# Reading an antibody interface through its side chains

An arginine on a loop of the target, an HTH cro/C1-type domain-containing protein, meets glutamates from both chains of an antibody Fv. We follow this site through a ranked series of variants. All structures and binding effects here are computed predictions, and they may be mistaken.

Target: MPPEDEHRVQVHLDRLLAERGMTLSELAARVGITVVNLSVLKNDRAKAIRFSTLTAICRELDCQPGDLLSVRDH

Starting design: VH: EVQLVQSGAEVKKPGSSVKVSCKASGYTFTDYQIHWVRQAPGQGLEWIGEIDPDSGRTNYNQKFKDRATLTVDKSTSTAYMELSSLRSEDTAVYYCARALGEFGGGASFGIWGQGTLVTVSS VL: DIQMTQSPSSVSASVGDRVTITCKASQGIDVELAWYQQKPGKSPKLLIYAANNLYSGVPSRFSDSGSGTDFTLTISSLQPEDFATYFCQQFYTILETFGGGTKVEIK

Backbone model:
């Protein structure tokens, strides 16, 4: 039933980018994905993230998956 | 071919409600968000909200959140926008649009419905 | 809310002219902006999104520039089918907003 469940995952991409002085477009270029796809992720519109994409983002931002993603209580 | 086909024009009285349909074809309905945008005569575009057809998750422009309701029927690949407590300033062409994006959603609109004129007359 | 201010509100031009339309965001939006064309009685059509990504079937005479707050759509050599109203749209935040539009008319 995953398609019918609303997830509670928060994506902290805006904060991590601000901390590093990096723009969304710079990260997109470094990771090799589109700005539109990163915007979807940034705005909590993503349904999923590939582990390869997650790895690439974390490498470029020098962070761990738990820095990028959290689960909100409600 | 990817298409969004909307229901026909409506004439409504103030205080009533309207429900506009948007039938999708030519793609997997649950893979892309549906957005609703309106355009008053001679005016610009105003975003009403979005729905993820897979989960039913919605986000609304705060201006409309008390009056707009977005729903979907997965079995018919149809999205609906209902607007209640209609006023004359709600007279507009209402569009549905499919988001552009790889992760099941997006913010740019590559595919638009033909528009549904809703006229609210006193 | 991010306000999108377009200028000019209208422009009169001849076939072959270079036409420039500007869009200014009330805050930085990186390149999370799209441009649309709309003809009377028709739905908007996507032209360009996320800086220099031409949508399928859009002629190369359309280009954009800018990042942050100031954006420009350019039509390098105006054609008869380009007389229309043009809108910018930001998708930086969940609350998406559009510019007021620029009508390109026959001189």
């Amino acid at each position: 039933m995953p398609p019918e469940d609303e997830h509670r995952v928060q994506v902290h991409l805006d904060r991590l980018l601000a901390e590093r002085g990096m723009t969304l477009s710079e990260l997109a270029a470094r990771v090799g994905i589109t700005v539109v796809n990163l915007s979807v992720l940034k705005n909590d519109r993503a349904k999923a993230i590939r582990f390869s994409t997650l790895t690439a983002i974390c490498r470029e931002l020098d962070c761990q998956p738990g820095d990028l993603l959290s689960v909100r209580d409600h | 071919e990817v298409q969004l086909v909307q229901s026909g024009a409506e004439v409504k009285k103030p205080g009533s409600s309207v429900k506009v349909s948007c039938k999708a074809s030519g793609y997997t309905f649950t893979d892309y968000q549906i957005h609703w945008v309106r355009q008053a005569p001679g005016q610009g575009l105003e975003w009403i909200g979005e729905i993820d057809p897979d989960s039913g998750r919605t986000n609304y422009n705060q201006k409309f959140k008390d009056r707009a309701t977005l729903t979907v029927d997965k079995s018919t690949s149809t999205a609906y926008m209902e607007l209640s407590s209609l006023r004359s300033e709600d007279t507009a062409v209402y569009y549905c649009a499919r988001a552009l994006g790889e992760f099941g959603g997006g913010a740019s609109f590559g595919i638009w419905g033909q528009g549904t004129l809703v006229t609210v007359s006193s | 809310d991010i306000q999108m201010t377009q200028s000019p509100s209208s422009v009169s031009a001849s076939v072959g002219d270079r036409v420039t339309i500007t869009c200014k965001a009330s805050q930085g939006i990186d390149v999370e902006l799209a441009w649309y064309q709309q003809k009377p009685g028709k739905s908007p059509k996507l032209l360009i999104y996320a800086a220099n990504n031409l949508y399928s079937g859009v002629p190369s005479r359309f280009s954009d520039s800018g990042s942050g707050t100031d954006f420009t759509l350019t039509i390098s050599s105006l054609q008869p089918e380009d007389f229309a109203t043009y809108f910018c749209q930001q998708f930086y935040t969940i609350l998406e907003t559009f510019g007021g539009g620029t009508k390109v008319e026959i001189k």

Binder residues are marked VH or VL and numbered sequentially along each chain; unmarked residues belong to the target.

The arginine, R45, forms salt bridges with VH E50 and VL E96, while nearby K47 pairs with VH D52 and VH D54. VH F103 rests against N37 and A46, and VL covers a helical surface that includes V35, V36, S39 and K42.

## VH A107→Y

Is VH A107→Y expected to increase affinity for the target? No, a decrease is expected. This CDR-H3 alanine only grazes R45, and with tyrosine the complex cannot be modelled confidently. The ring may be too bulky, but there are no contacts to confirm that. The starting design stays.

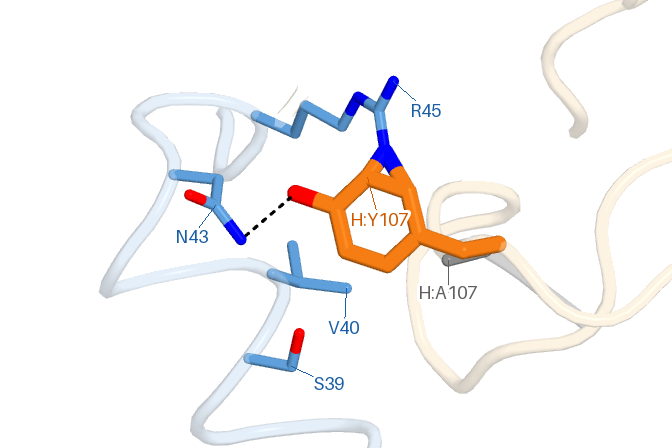
VH A107→Y, with the old side chain gray, the new one orange, and target residues S39, V40, N43 and R45 blue. Dashes in these pictures mark polar contacts in a single prediction; a bond that most other predictions lack is treated as absent in the text.

## VH D54→I

Were the binder to carry VH D54→I, how would it fare? Likely on par with the starting design. This CDR-H2 position trades its salt bridge with K47 for packing against D5, and VH G105 gains a backbone hydrogen bond with R45. The gains may offset the loss, and aspartate is retained.

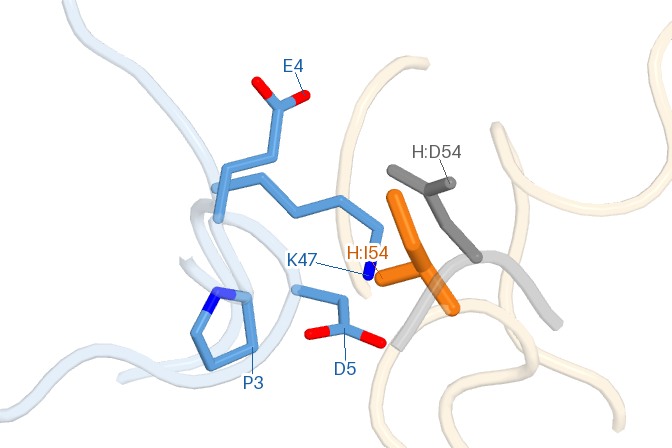
VH D54→I beside target residues P3, E4, D5 and K47.

## VH R57→K and VH G104→L

How do VH R57→K and VH G104→L together affect the thermodynamic favourability of binding? It is predicted to go down. The CDR-H2 arginine pairs with E6 and hydrogen-bonds to the D44 backbone, while the CDR-H3 glycine brushes K47. The variant yields no reliable structure, so neither replacement can be singled out, and neither is kept.

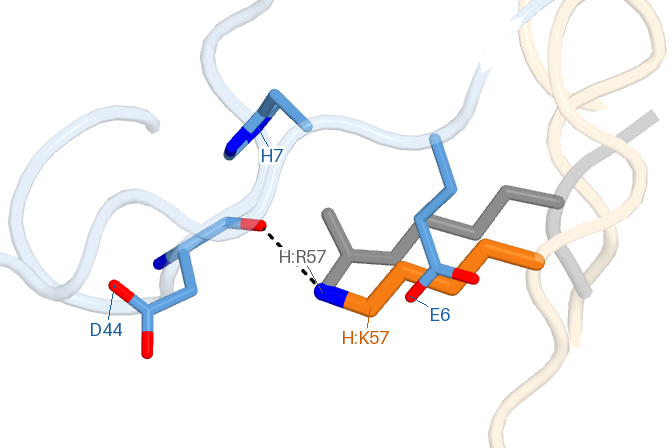
VH R57→K with target residues E6, H7 and D44.

## VH Q33→W

Suppose you need a binder at least as good as the best design so far. Does VH Q33→W clear that bar? Yes, and it is predicted to surpass it.

The CDR-H1 glutamine hardly reaches R45. Tryptophan lies against that arginine and hydrogen-bonds to its backbone. A broad ring with its own hydrogen-bond donor seems to suit this spot, even though the bridge from VH D54 to K47 is lost. VH W33 is carried forward.

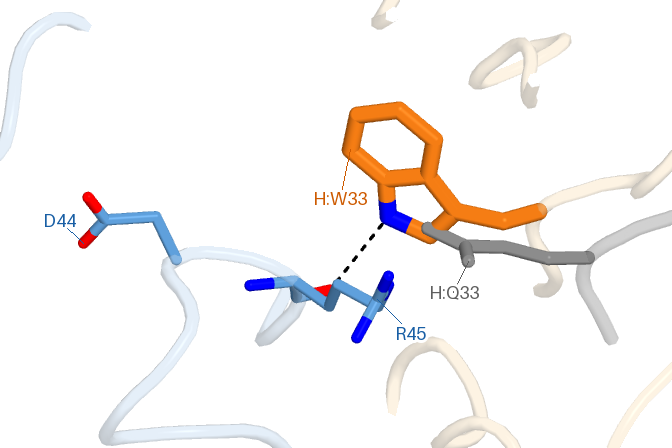
VH Q33→W next to target residues D44 and R45.

## VH D31→F and VH G101→Y

Should VH D31→F with VH G101→Y raise affinity? No, a large decrease is expected. The CDR-H1 aspartate has only slight contact with K47, as does the CDR-H3 glycine with V36 and N37. With both aromatics present, the binder's placement becomes uncertain. Crowding or an altered loop shape is possible, but the cause is unresolved. Both replacements are dropped.

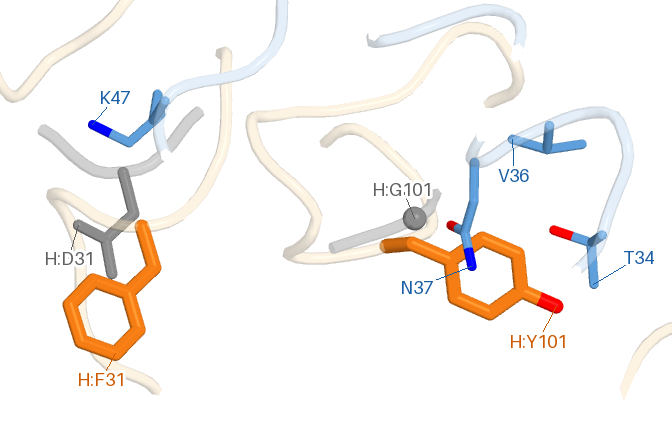
VH D31→F and VH G101→Y with target residues T34, V36, N37 and K47.

## VL I94→K

How would VL I94→K fare against the best design so far? Likely about the same. In CDR-L3, lysine preserves isoleucine's packing against N43 and its backbone hydrogen bond to R45, and adds a salt bridge with D44. That bridge may only repay the cost of taking the charges out of water. Isoleucine stays.

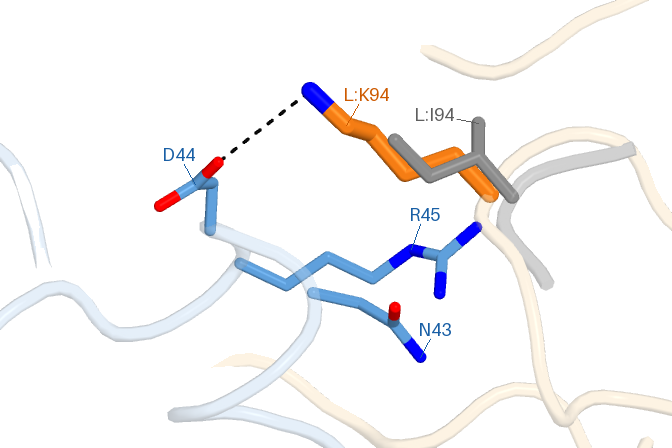
VL I94→K alongside target residues N43, D44 and R45.

## VH E102→L

What does VH E102→L do to the favourability of binding? It is computed to fall. In the best design so far, this CDR-H3 glutamate forms a salt bridge with the target's R50, and its backbone hydrogen-bonds to N37. Leucine holds no lasting contact, which suggests that a polar side chain helps seat the loop. Glutamate is kept.

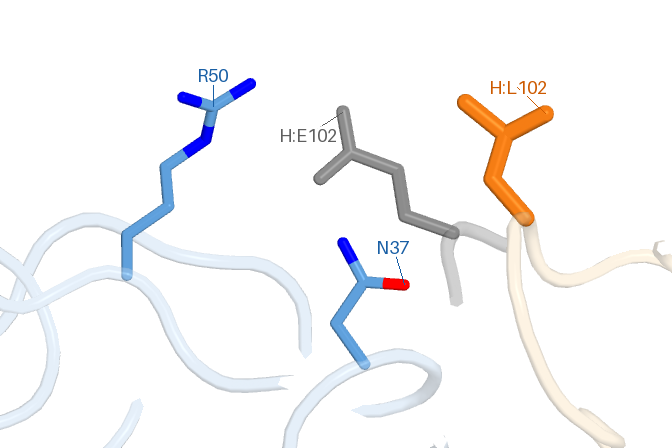
VH E102→L with target residues N37 and R50.

## VL E96→D

Does VL E96→D at least equal the best design so far? Yes, it is predicted to match it. Aspartate is one carbon shorter, and the salt bridge from this CDR-L3 position to R45 fades to a marginal contact. The bridge apparently contributes little overall. The replacement is not adopted.

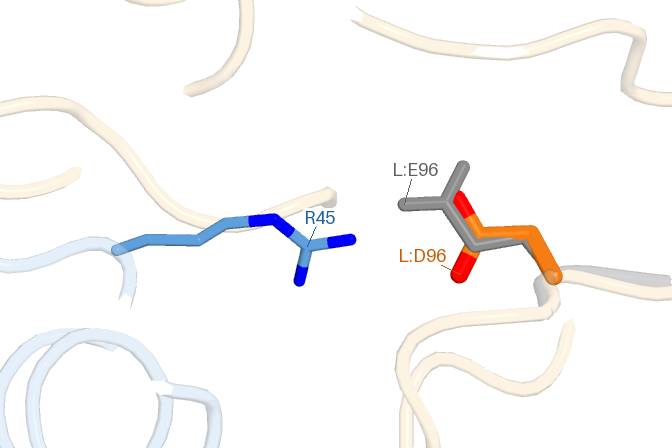
VL E96→D near target residue R45.

## VH R57→K and VH E102→F

Are VH R57→K and VH E102→F expected to increase affinity? No, a decrease is expected. Lysine loses arginine's hydrogen bond to the D44 backbone and sits near the similarly charged R72. Phenylalanine leans on N37 but gives up the backbone hydrogen bond there and the bridge to the target's R50. Either loss of polar contact could matter, and the pair is set aside.

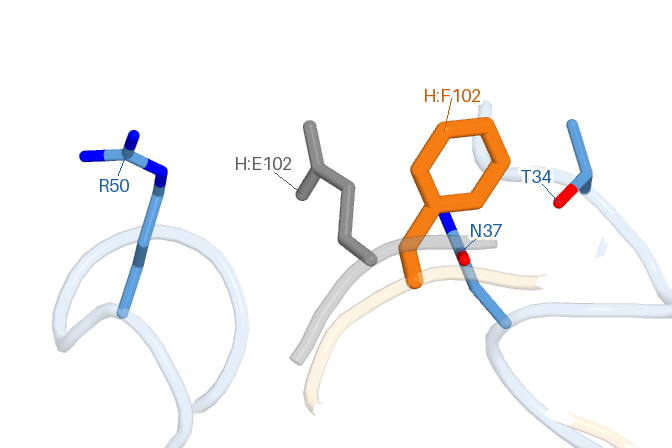
VH E102→F among target residues T34, N37 and R50.

## VH S108→I

Were the binder to carry VH S108→I, how would it compare with the best design so far? Likely better. The CDR-H3 serine scarcely meets V36, whereas isoleucine packs against it. Covering a valine with a branched, nonpolar side chain plausibly outweighs the loss of the backbone hydrogen bond from VL Y92 to N43. VH I108 joins VH W33.

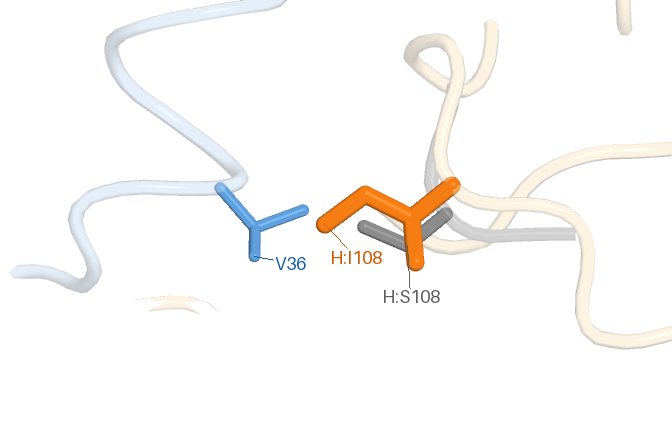
VH S108→I beside target residue V36.

## VL E96→I

How is the favourability of binding affected by VL E96→I? It is predicted to be essentially unchanged. Isoleucine gives up the salt bridge and only skims R45. Meanwhile, VL Y92 regains its bond to N43 and VH F103 loses packing against the target's R50. As with aspartate, the bridge looks dispensable, but the design is left as it is.

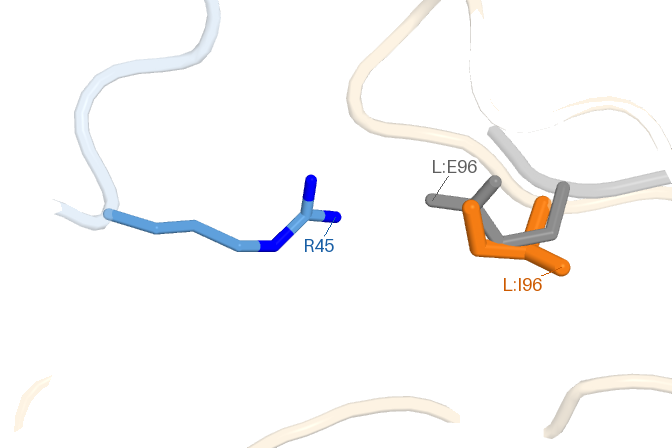
VL E96→I near target residue R45.

## VH S55→I

If the best design so far sets the bar, does VH S55→I reach it? Yes, it is expected to draw level. The CDR-H2 serine sits against E6, while isoleucine makes only a glancing contact with E4, and VH R57 loses its bond to the D44 backbone. This acidic stretch seems to offer little to a larger hydrophobic group. Serine remains.

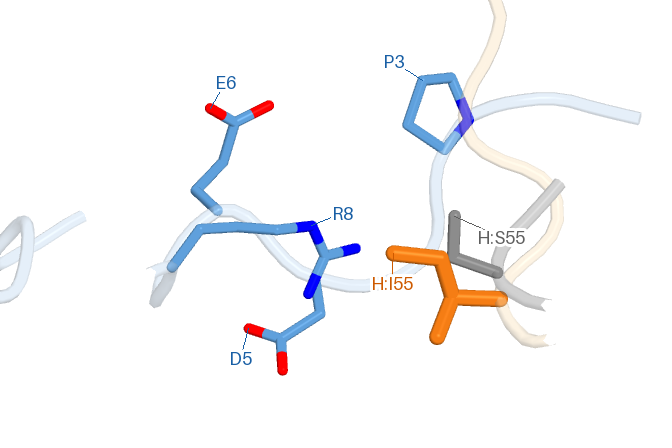
VH S55→I with target residues P3, D5, E6 and R8.

## VL I94→N and VL E96→I

Should VL I94→N combined with VL E96→I increase affinity? Yes, a large increase is expected.

Asparagine loosens the contact with N43, and isoleucine again removes the bridge to R45. The gains appear in CDR-H3, where the VH G105 backbone bonds to R45 and VH F103 settles against A46 and K47, leaving the target's R50 and losing its backbone bond with K47. VH R57 also moves clear of R72's positive charge.

Since VL E96→I alone makes little difference, the asparagine appears to matter, by itself or in combination. Its own contacts do not explain why; perhaps the interface seats differently. Both replacements are carried forward.

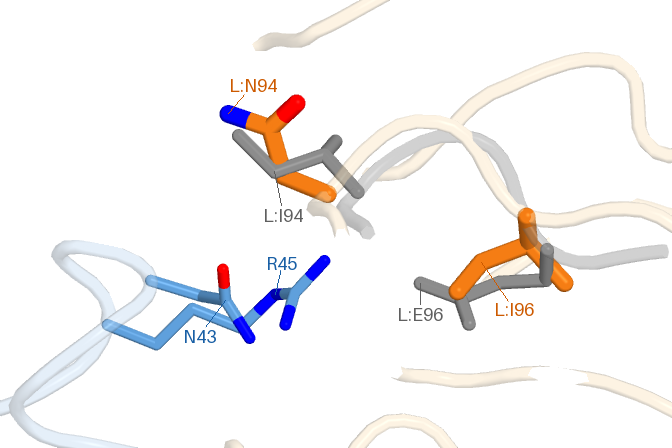
VL I94→N and VL E96→I with target residues N43 and R45.

## VL E32→V and VL N94→K

How would a binder with VL E32→V and VL N94→K fare? Likely better than the best design so far.

In CDR-L1, valine gives up glutamate's packing against L24 and its bridge with K42, keeping faint contact with L24 and V35. Lysine lies along N43, pairs with D44, and bonds through its backbone to N43 and R45. VL Y92 gains contacts with K42 and N43, while VH G105 lets go of R45, VL D30 of T23, and VL V31 of V35.

It is tempting to credit lysine, but it makes the same bridge in VL I94→K without predicted benefit, and neither replacement is isolated here. Both are kept.

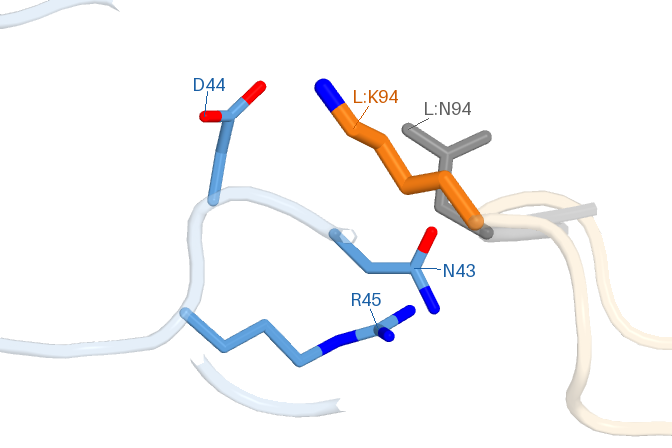
VL N94→K alongside target residues N43, D44 and R45.

## VH E50→R and VL Y92→N

What happens to the favourability of binding with VH E50→R and VL Y92→N? It is predicted to drop sharply.

In CDR-H2, a salt bridge with R45 gives way to neighbouring positive charges. In CDR-L3, asparagine keeps the backbone bonds to K42 and N43 but swaps ring packing against K42 for a hydrogen bond. Despite some new contacts with R45 and V35, VH E102 loses its bond to N37 and VH F103 leaves A46 and A48. Repulsion is a plausible cause, though the missing ring may contribute. Neither replacement is retained.

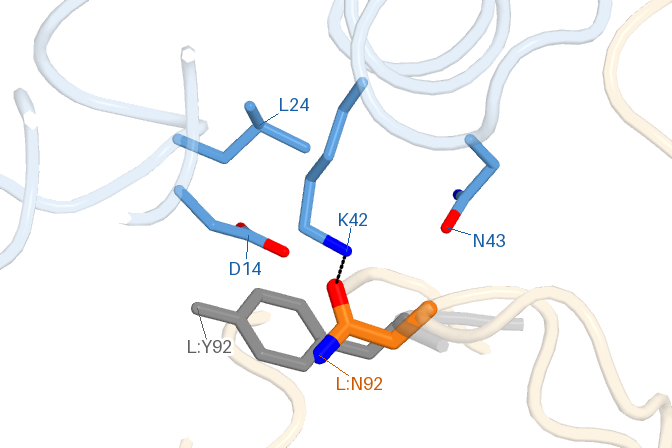
VL Y92→N with target residues D14, L24, K42 and N43.

## VH G105→M

Is VH G105→M at least as good as the best design so far? No, it is predicted to fall short. This CDR-H3 glycine lightly touches V40 and R45. Methionine packs against A46 and K47, while VH F103 loses its hold on both and on A48. It seems to displace a more useful neighbour, a loss that new packing at V36 and S39 does not repay. Glycine stays.

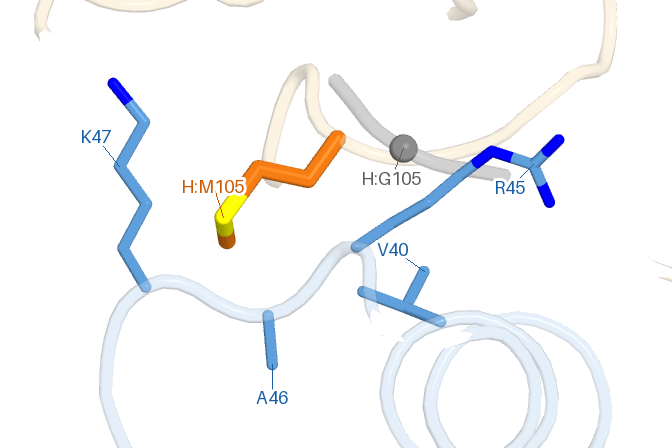
VH G105→M among target residues V40, R45, A46 and K47.

## What the target wants from a binder

The best design overall carries VH Q33→W, VH S108→I, VL E32→V, VL I94→K and VL E96→I. It is predicted to bind far better than the start, with a confidently modelled interface.

Final design: VH: EVQLVQSGAEVKKPGSSVKVSCKASGYTFTDYWIHWVRQAPGQGLEWIGEIDPDSGRTNYNQKFKDRATLTVDKSTSTAYMELSSLRSEDTAVYYCARALGEFGGGAIFGIWGQGTLVTVSS VL: DIQMTQSPSSVSASVGDRVTITCKASQGIDVVLAWYQQKPGKSPKLLIYAANNLYSGVPSRFSDSGSGTDFTLTISSLQPEDFATYFCQQFYTKLITFGGGTKVEIK

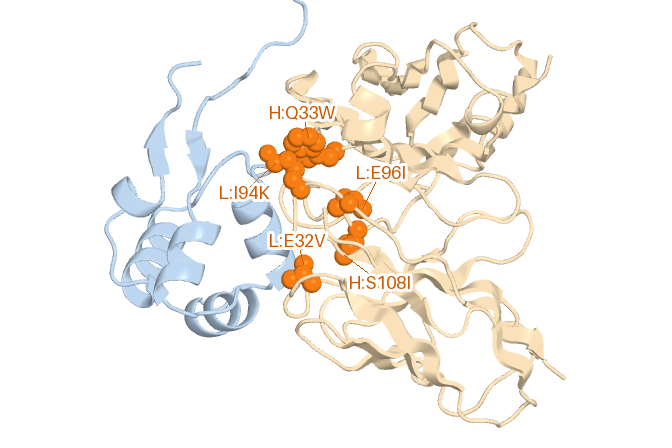
The whole final complex, with the target pale blue, the binder pale orange, and side chains that differ from the start as orange spheres.

The predictions favor surrounding R45 with an aromatic ring at VH 33 and an acid at VH 50; another acid at VL 96 is unnecessary. Beside these, VH D52 and the more replaceable VH D54 pair with K47, and VH F103 covers A46 through A48. Glutamate at VH 102, next to N37, is preferred to leucine.

On the helical surface, they favor a branched hydrophobic residue at VH 108 near V36, although that contact comes and goes between models. VL Y49 and VL F91 cover V36, VL Y92 lies against K42, and VL D30 hydrogen-bonds to L24 and S25. Lysine at VL 94, facing D44, is favored in company with the other VL replacements.

The predictions argue against crowding VH F103 from VH 105 or placing tyrosine at VH 107. Paired replacements suggest, less certainly, avoiding bulk at the glycines VH 101 and VH 104 and a positive charge facing R45.